Biochemist: A glycine, with no side chain to cover it, leaves a bare spot on a helix of our target, large ribosomal subunit protein bL9 from Chloroflexota.

The target reads: MKVIFLEDIPHVANTGDVKEVKTGYARNYLLPRKLAVAATSQEMARLESIRKIGLVRLSKLKEGAQALAERLESASIVLKVRSGPTGRLYGAVTNAMVAQELSTMMEVEFDRRDVQLEDSIHELGSFQARVKLHPELTTTVTLAVEDIEA

The starting minibinder, 66 residues long, reads: SREEKLELAEFFLQEAKRYARLYRYFSRRRGSRRAREKARKSRFKMTIFLAAAKIFFEMAEEEAQQ

Computed backbone of the complex, before any changes:
């Protein structure tokens, strides 16, 4: 059954999406709750208006993603770790450690899967990490690895 | 403008509430890997949207001081 979605349904569809769905799902859940309408000629005539609402919501989501990325790009994550006499670390900095510090700074529950390092970091210095804010949005943050006694 | 930043902050608070409900929903369905992954994604989205709301609230505060 072909339907037009009237609302964003997380993990399913966005407002203005036209999709084929199982008839029982449409008849017993989507249609009674006015989350979608049948894709009739009459409702297809409203499609541009419905999609405009969806575009406004997408624009707001994009503004939020951009604001978060700008906050991260302007900030430095500081990790204080133990290092040896040559500046090499006793243990590598991992994406889990970066995710923990980032979560504290942003008050967001990142985990190690949301942070990507090209290689494990074995020395003091300035490095970059990639942070996944959205499946299609990854941004770069500066990571300063400093000796805990500095 | 201040009003635009406050509207964005409120928008993101409402999105965070939607994902908080989804997190609770999928967390109770712990029997499948798909449900656990949706729970993780919902929690992440909830916290991302809370952070976005905080940023726009802070921007509104800054504009009020100008």
């Amino acid at each position: 059954m072909k339907v037009i979605f009237l609302e964003d349904i997380p993990h399913v569809a966005n407002t203005g999406d036209v999709k084929e769905v199982k008839t029982g799902y449409a008849r017993n859940y989507l249609l009674p709750r006015k989350l979608a309408v049948a894709a009739t000629s009459q409702e297809m005539a409203r499609l541009e208006s419905i999609r405009k609402i969806g575009l406004v919501r997408l624009s707001k989501l994009k503004e939020g993603a951009q604001a978060l990325a700008e906050r991260l790009e302007s900030a430095s994550i500081v990790l204080k770790v133990r290092s040896g006499p040559t500046g090499r670390l006793y243990g590598a900095v991992t994406n889990a450690m970066v995710a923990q510090e980032l979560s504290t700074m942003m008050e967001v529950e990142f985990d190690r899967r949301d942070v990507q390092l090209e290689d494990s970091i074995h020395e003091l210095g300035s490095f970059q990490a990639r942070v996944k804010l959205h499946p299609e949005l990854t941004t770069t943050v500066t990571l300063a690895v400093e000796d805990i006694e500095a | 403008s201040r009003e635009e930043k406050l509207e964005l902050a409120e928008f993101f608070l409402q999105e965070a509430k939607r994902y908080a409900r989804l997190y609770r929903y999928f967390s109770r369905r712990r029997g499948s890997r798909r449900a656990r992954e949706k729970a993780r994604k919902s929690r992440f989205k909830m916290t991302i949207f809370l952070a976005a709301a905080k940023i726009f609230f802070e921007m509104a505060e800054e504009e009020a001081q100008q």

How do they meet?

Structural biologist: That glycine is G64. Binder helix 1 lies against it and target R57, K60 and L61, while helix 2 reaches target L68, R71 and the loop around V108. Every complex here is modelled, and every outcome is predicted rather than measured.

Biochemist: Take the binder replacements E15->S + R18->T. E15 forms a salt bridge with target R57, and R18 hydrogen-bonds to the backbone of target D8.

Structural biologist: The design ranks far lower than the start, which remains the current lead. S15 has no steady partner and T18 only grazes D8, so losing both polar links probably outweighs removing the repulsion between R18 and R57.

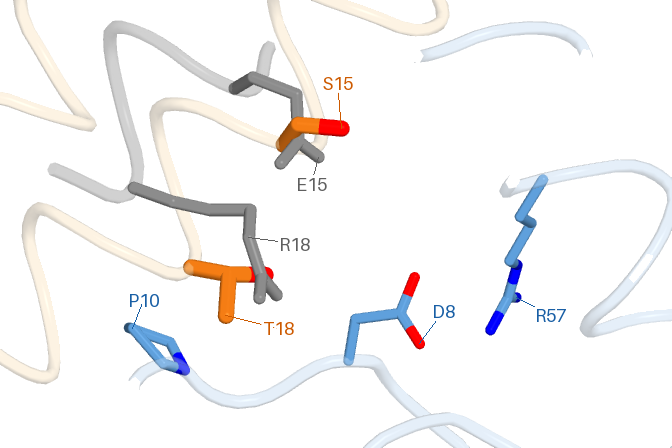
E15->S + R18->T near target D8, P10 and R57, with old side chains gray, new ones orange and target residues blue. In every panel, a dashed line is a polar contact in that particular model; the description keeps to bonds found in a majority of the models.

Biochemist: What about F44->Q + F56->Y? F44 touches target V108, F110 and D114; F56 touches target E63, G64 and A67.

Structural biologist: It scores below the lead. Q44 hydrogen-bonds to D114 and Y56 keeps only A67, suggesting that the new bond cannot repay the lost packing.

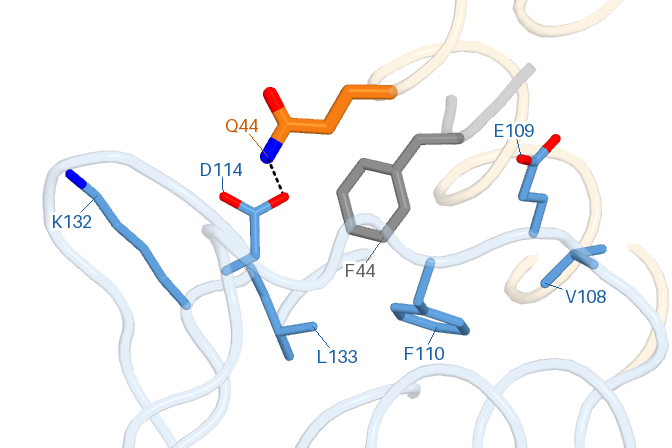
F44->Q beside target V108, F110 and D114.

Biochemist: And F56->L + M59->W? F56 covers that same stretch, while M59 has no steady contact.

Structural biologist: This ranks far lower, and no reliable pose emerges, so contacts cannot explain it.

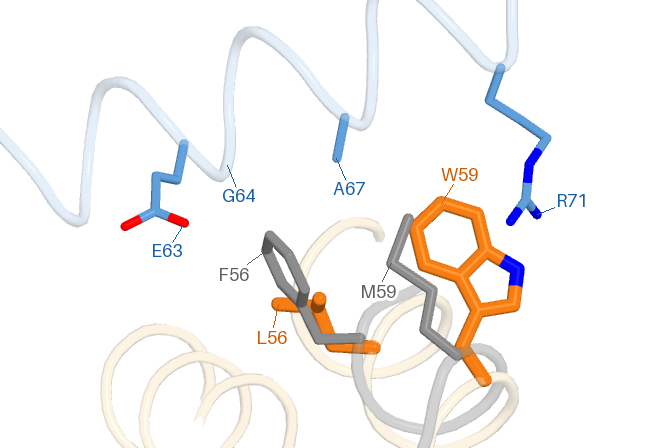
F56->L + M59->W laid onto the earlier pose, near target E63, G64, A67 and R71.

Biochemist: How does F44->L + I48->F fare? F44 lies by target V108 and F110, and I48 against target L68, V108 and L133.

Structural biologist: It ranks higher and becomes the current lead. The pose shifts: L44 meets target K132 through P135, and F48 spans target L61, G64, A65, L68, L133 and H134. The ring plausibly fills the room beside the glycine, though neither replacement can be credited alone.

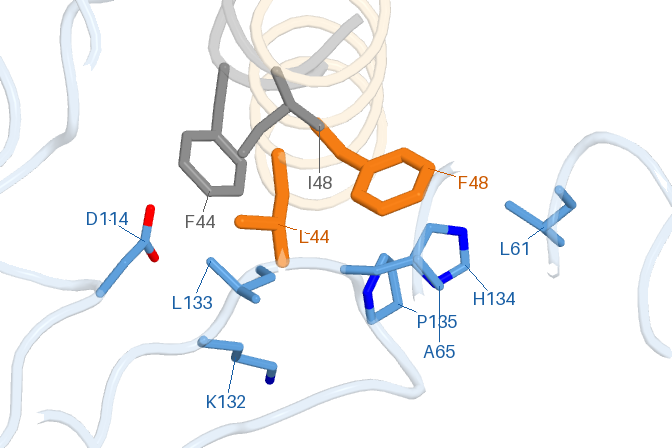
F44->L + I48->F among target L61, A65 and K132 through P135.

Biochemist: And L50->R + I55->V? In this lead, L50 touches target V108, and I55 touches target A67, L68, R71 and M106.

Structural biologist: That scores above the lead, so both are carried forward. R50 keeps V108, V55 releases M106, and binder K54 picks it up. Arginine may suit an exposed edge, or valine may fit more easily; the pair leaves this open.

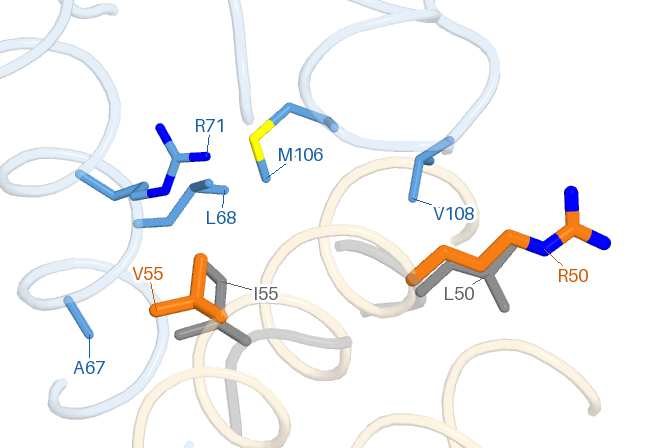
L50->R + I55->V with target A67, L68, R71, M106 and V108.

Biochemist: What of S1->G + K41->E? S1 has no steady partner, and K41 rests on target P135.

Structural biologist: It ranks about level, and the lead stays. E41 keeps P135 and hydrogen-bonds to target H11, apparently for little net gain.

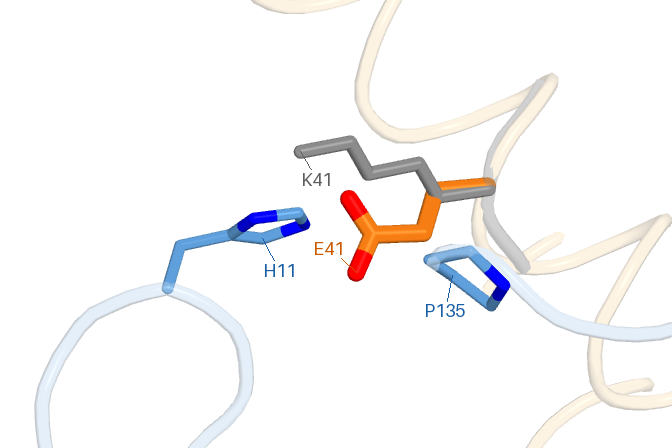
K41->E near target H11 and P135, with the old binder laid onto the new pose.

Biochemist: Consider K45->R + A51->V. K45 touches target H134 and P135; A51 touches target L68.

Structural biologist: The design scores far below the lead. R45 adds target P10, and V51 adds target V108 and F110, but binder V55 loses target A67 and L68. The extra bulk may disturb how helix 2 sits.

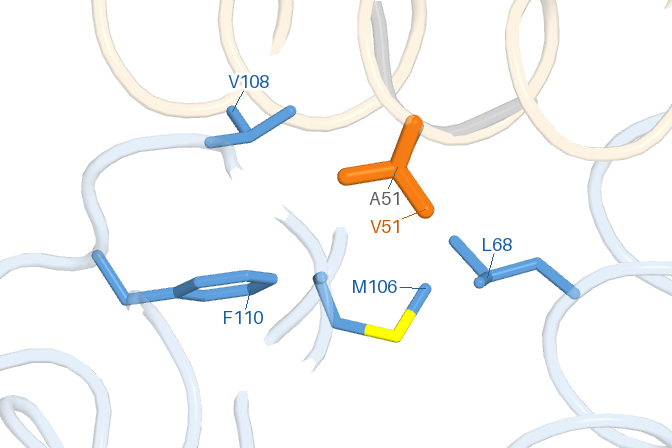
A51->V near target L68, V108 and F110, with the old binder laid onto the new pose.

Biochemist: And F12->V + A51->L, where F12 covers target K60 and G64, and A51 meets target L68?

Structural biologist: It ranks far lower, with no dependable placement. Losing the ring or crowding position 51 could be responsible, but there are no contacts to check.

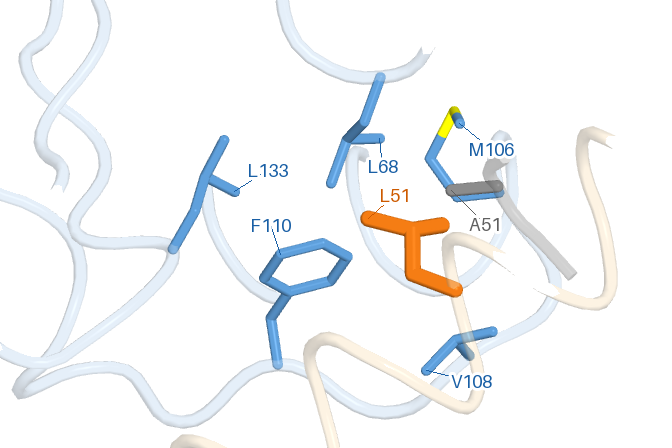
A51->L with target L68, M106, V108, F110 and L133.

Biochemist: How about F11->L + R50->Q? F11 lies along target R57 and K60, and R50 along target V108.

Structural biologist: That scores far below the lead. Q50 retains V108, but L11 reaches only K60. A broad ring may cover those long side chains better, although the lost charge at 50 could also matter.

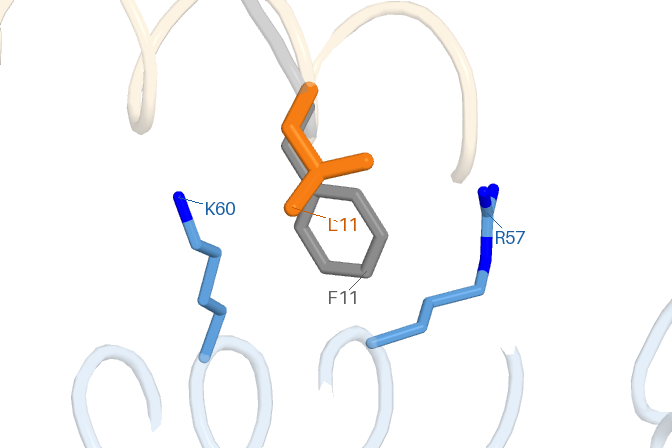
F11->L near target R57 and K60, with the old binder laid onto the new pose.

Biochemist: Take F48->Y + K54->L. F48 sits beside target G64; K54 touches target M106 and pairs with target E107.

Structural biologist: The design ranks far lower. Y48 hydrogen-bonds to the target backbone at L61 and A65 but leaves G64, and L54 cannot form the salt bridge. Burying a hydroxyl and removing a charge pair may both cost something.

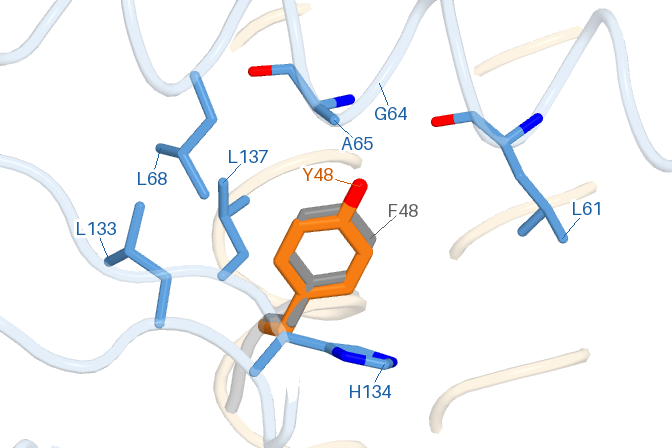
F48->Y among target L61, G64, A65, L68 and L133.

Biochemist: And L44->E + K54->N? L44 lies against target K132 through P135, and K54 pairs with target E107.

Structural biologist: It scores far below the lead, and its pose is too uncertain to read. A carboxylate plausibly suits that partly nonpolar patch poorly, and asparagine offers E107 no charge.

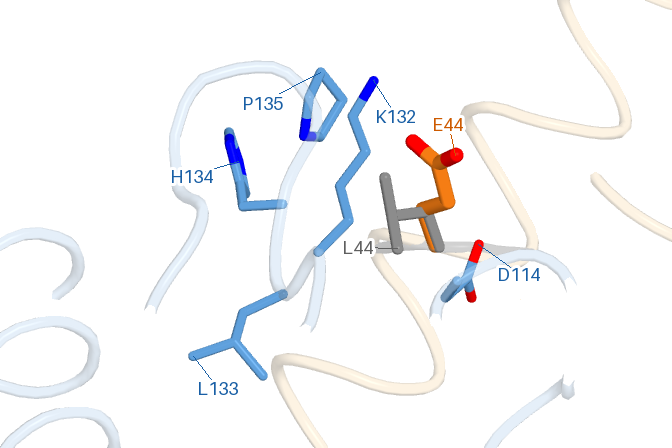
L44->E laid onto the earlier pose, near target D114 and K132 through P135.

Biochemist: What about R43->L + F48->Q? R43 forms salt bridges with target D111 and D114; F48 lies between target L61, L68 and L133.

Structural biologist: This ranks far lower, without a trustworthy pose. Chemistry alone suggests a penalty for giving up both the charge pairing and the aromatic packing.

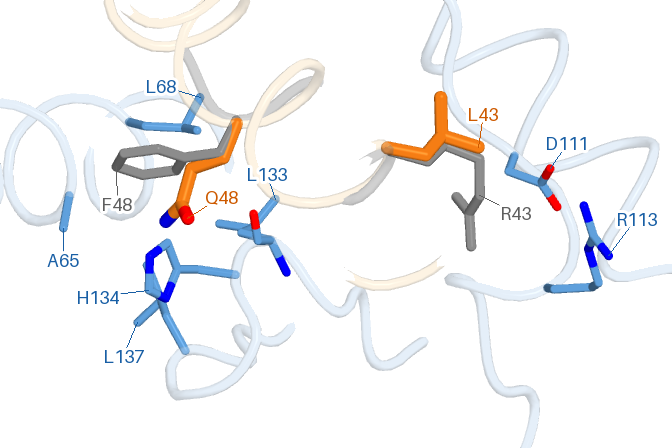
R43->L + F48->Q laid onto the earlier pose, near target L68, D111, R113 and L133.

Biochemist: Consider E15->D + V55->Q. E15 pairs with target R57; V55 touches target A67, L68 and R71.

Structural biologist: It scores far below the lead. D15 keeps the salt bridge, while Q55 trades A67 and L68 for target M106. Lost nonpolar packing is a likely cause, though the shorter aspartate may contribute.

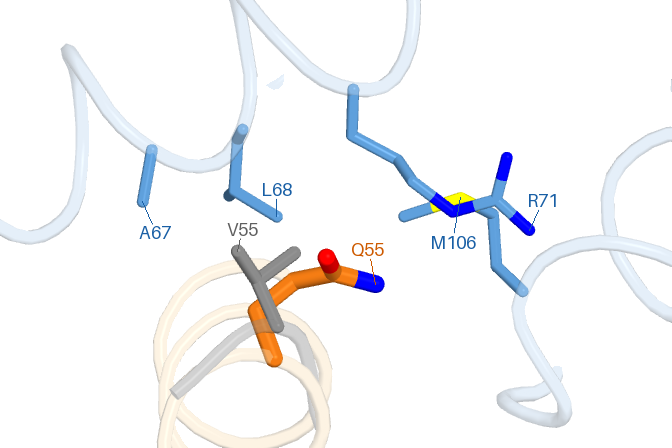
V55->Q beside target A67, L68, R71 and M106.

Biochemist: And R40->N + F48->Y? R40 sits near the like-charged target K132, and F48 beside target G64.

Structural biologist: The design ranks lower. N40 merely brushes target R113, and Y48 again bonds to the target backbone while losing G64. Both tyrosine designs fall, hinting that this hollow prefers a plain ring, though neither isolates that replacement.

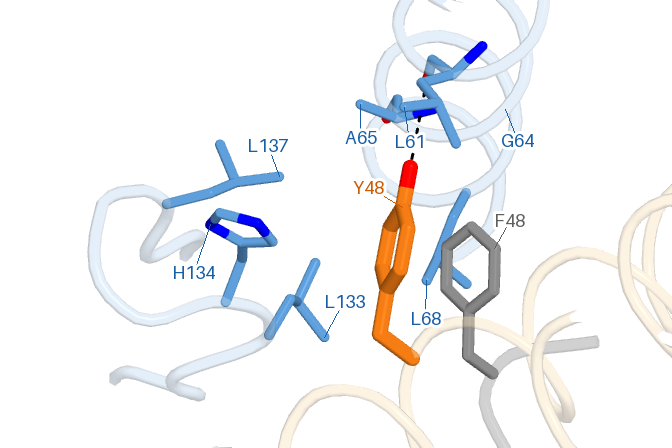
F48->Y with target L61, G64, A65, L68 and H134.

Biochemist: How does K41->L + F49->L do? K41 touches target P135, and F49 target L61.

Structural biologist: It scores roughly even with the lead, which stays. L41 moves to target H11 and L49 hardly reaches L61, so neither original contact seems essential.

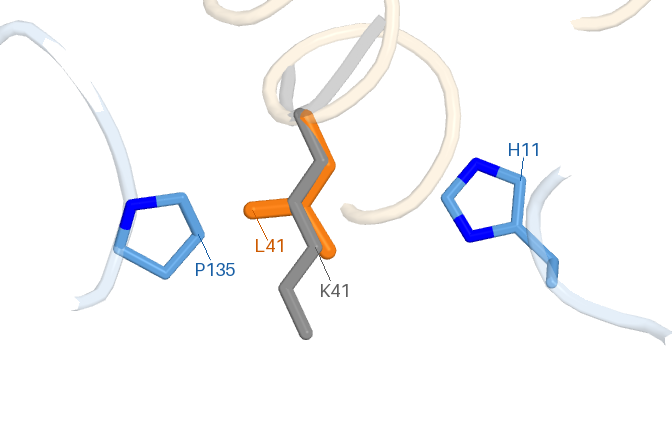
K41->L near target H11 and P135, with the old binder laid onto the new pose.

Biochemist: What of K45->L + A51->F, with K45 on target H134 and P135, and A51 on target L68?

Structural biologist: That ranks lower. L45 adds target P10, and F51 reaches widely, including target L72, M106 and F110, yet binder F48 loses target G64. The new contacts may come at the expense of the existing fit.

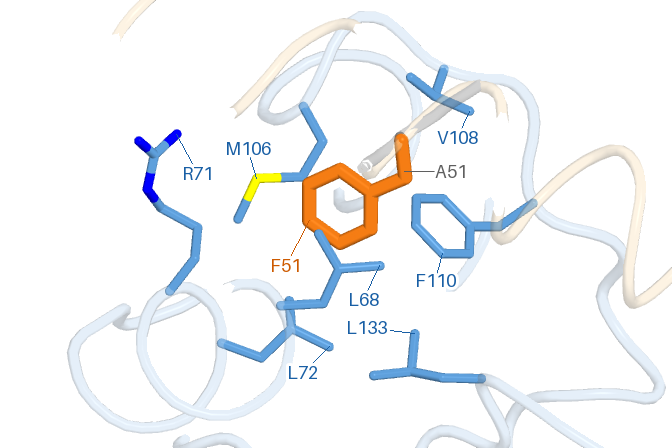
A51->F near target L68, L72, M106 and F110, with the old binder laid onto the new pose.

Biochemist: And A52->G + V55->I? A52 faces target G64; V55 meets target A67, L68 and R71.

Structural biologist: It scores far below the lead. I55 regains target M106, but G52 has no steady contact. Glycine may leave a gap and loosen the helix, though the restored isoleucine could share the blame.

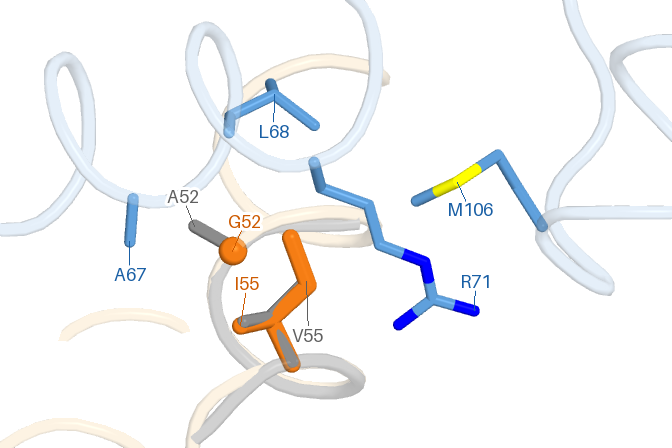
A52->G + V55->I near target A67, L68, R71 and M106, with the old binder laid onto the new pose.

Biochemist: Take L44->M + F48->M. L44 covers target K132 through P135, and F48 links the target's G64 helix to its L133 and H134.

Structural biologist: The design ranks lower. M44 loses L133, and M48 keeps only L133 and H134. A flexible chain apparently cannot span the gap as the ring does.

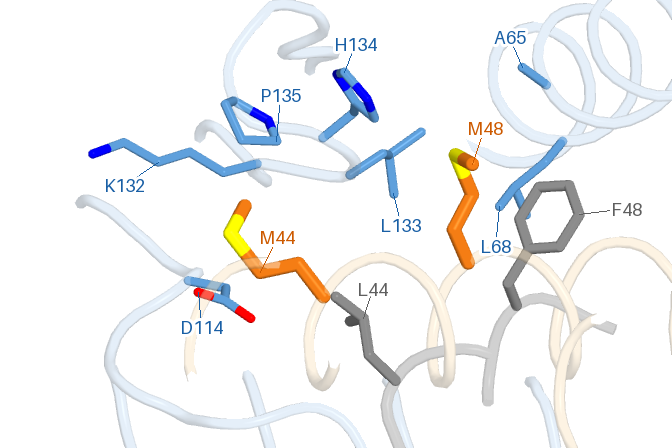
L44->M + F48->M among target A65, L68 and K132 through P135.

Biochemist: How about K41->E + A53->S? K41 rests on target P135, and A53 has no steady partner.

Structural biologist: The ranking is essentially unchanged, and the lead stays. E41 again hydrogen-bonds to target H11 while S53 finds no lasting contact, suggesting that both positions tolerate these changes.

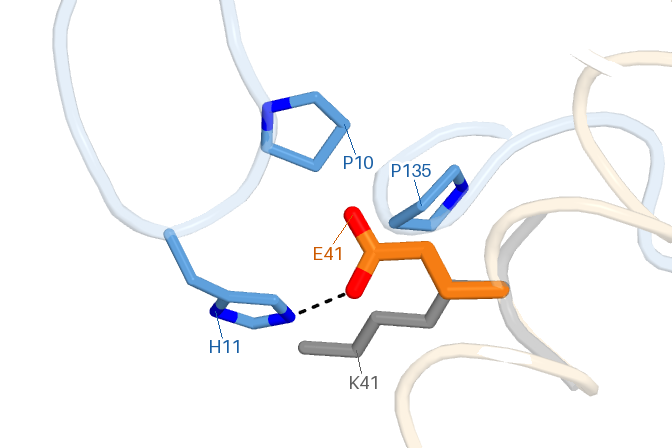
K41->E near target P10, H11 and P135, with the old binder laid onto the new pose.

Biochemist: Which design is best overall?

Structural biologist: The one carrying F44->L + I48->F + L50->R + I55->V. It ranks far higher than the start, and its interface is confidently predicted.

Its sequence is: SREEKLELAEFFLQEAKRYARLYRYFSRRRGSRRAREKARKSRLKMTFFRAAAKVFFEMAEEEAQQ

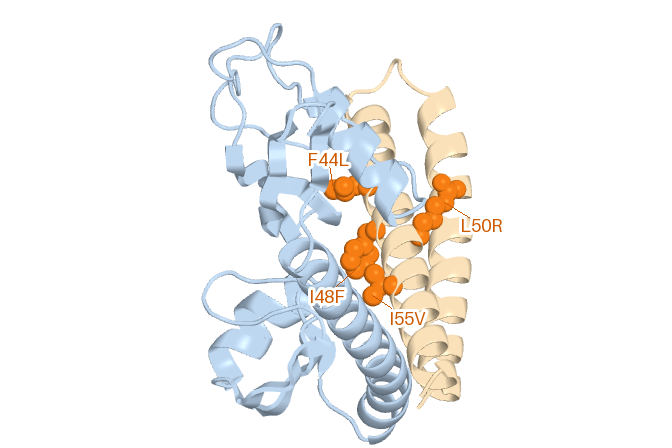
The whole final complex, with the target pale blue, the binder pale orange and side chains that differ from the start as orange spheres.

Biochemist: So what does this target want from a binder?

Structural biologist: The replacements come in pairs, so each preference is an inference. The predictions favor a nonpolar core: phenylalanine at binder position 48 between target G64, L68 and L133, leucine at 44, alanines at 51 and 52, and valine at 55, with binder F11, F12 and F56 along the target helix. Around it they favor complementary charges, with binder E15 facing target R57, binder R43 facing target D111 and D114, and binder K54 facing target E107, plus arginine at 50 beside target V108. Binder position 41 tolerates varied side chains. The predictions disfavor polar groups at 44, 48 and 55, methionine at 48, enlarging 51, glycine at 52, and giving up the flanking rings or salt bridges.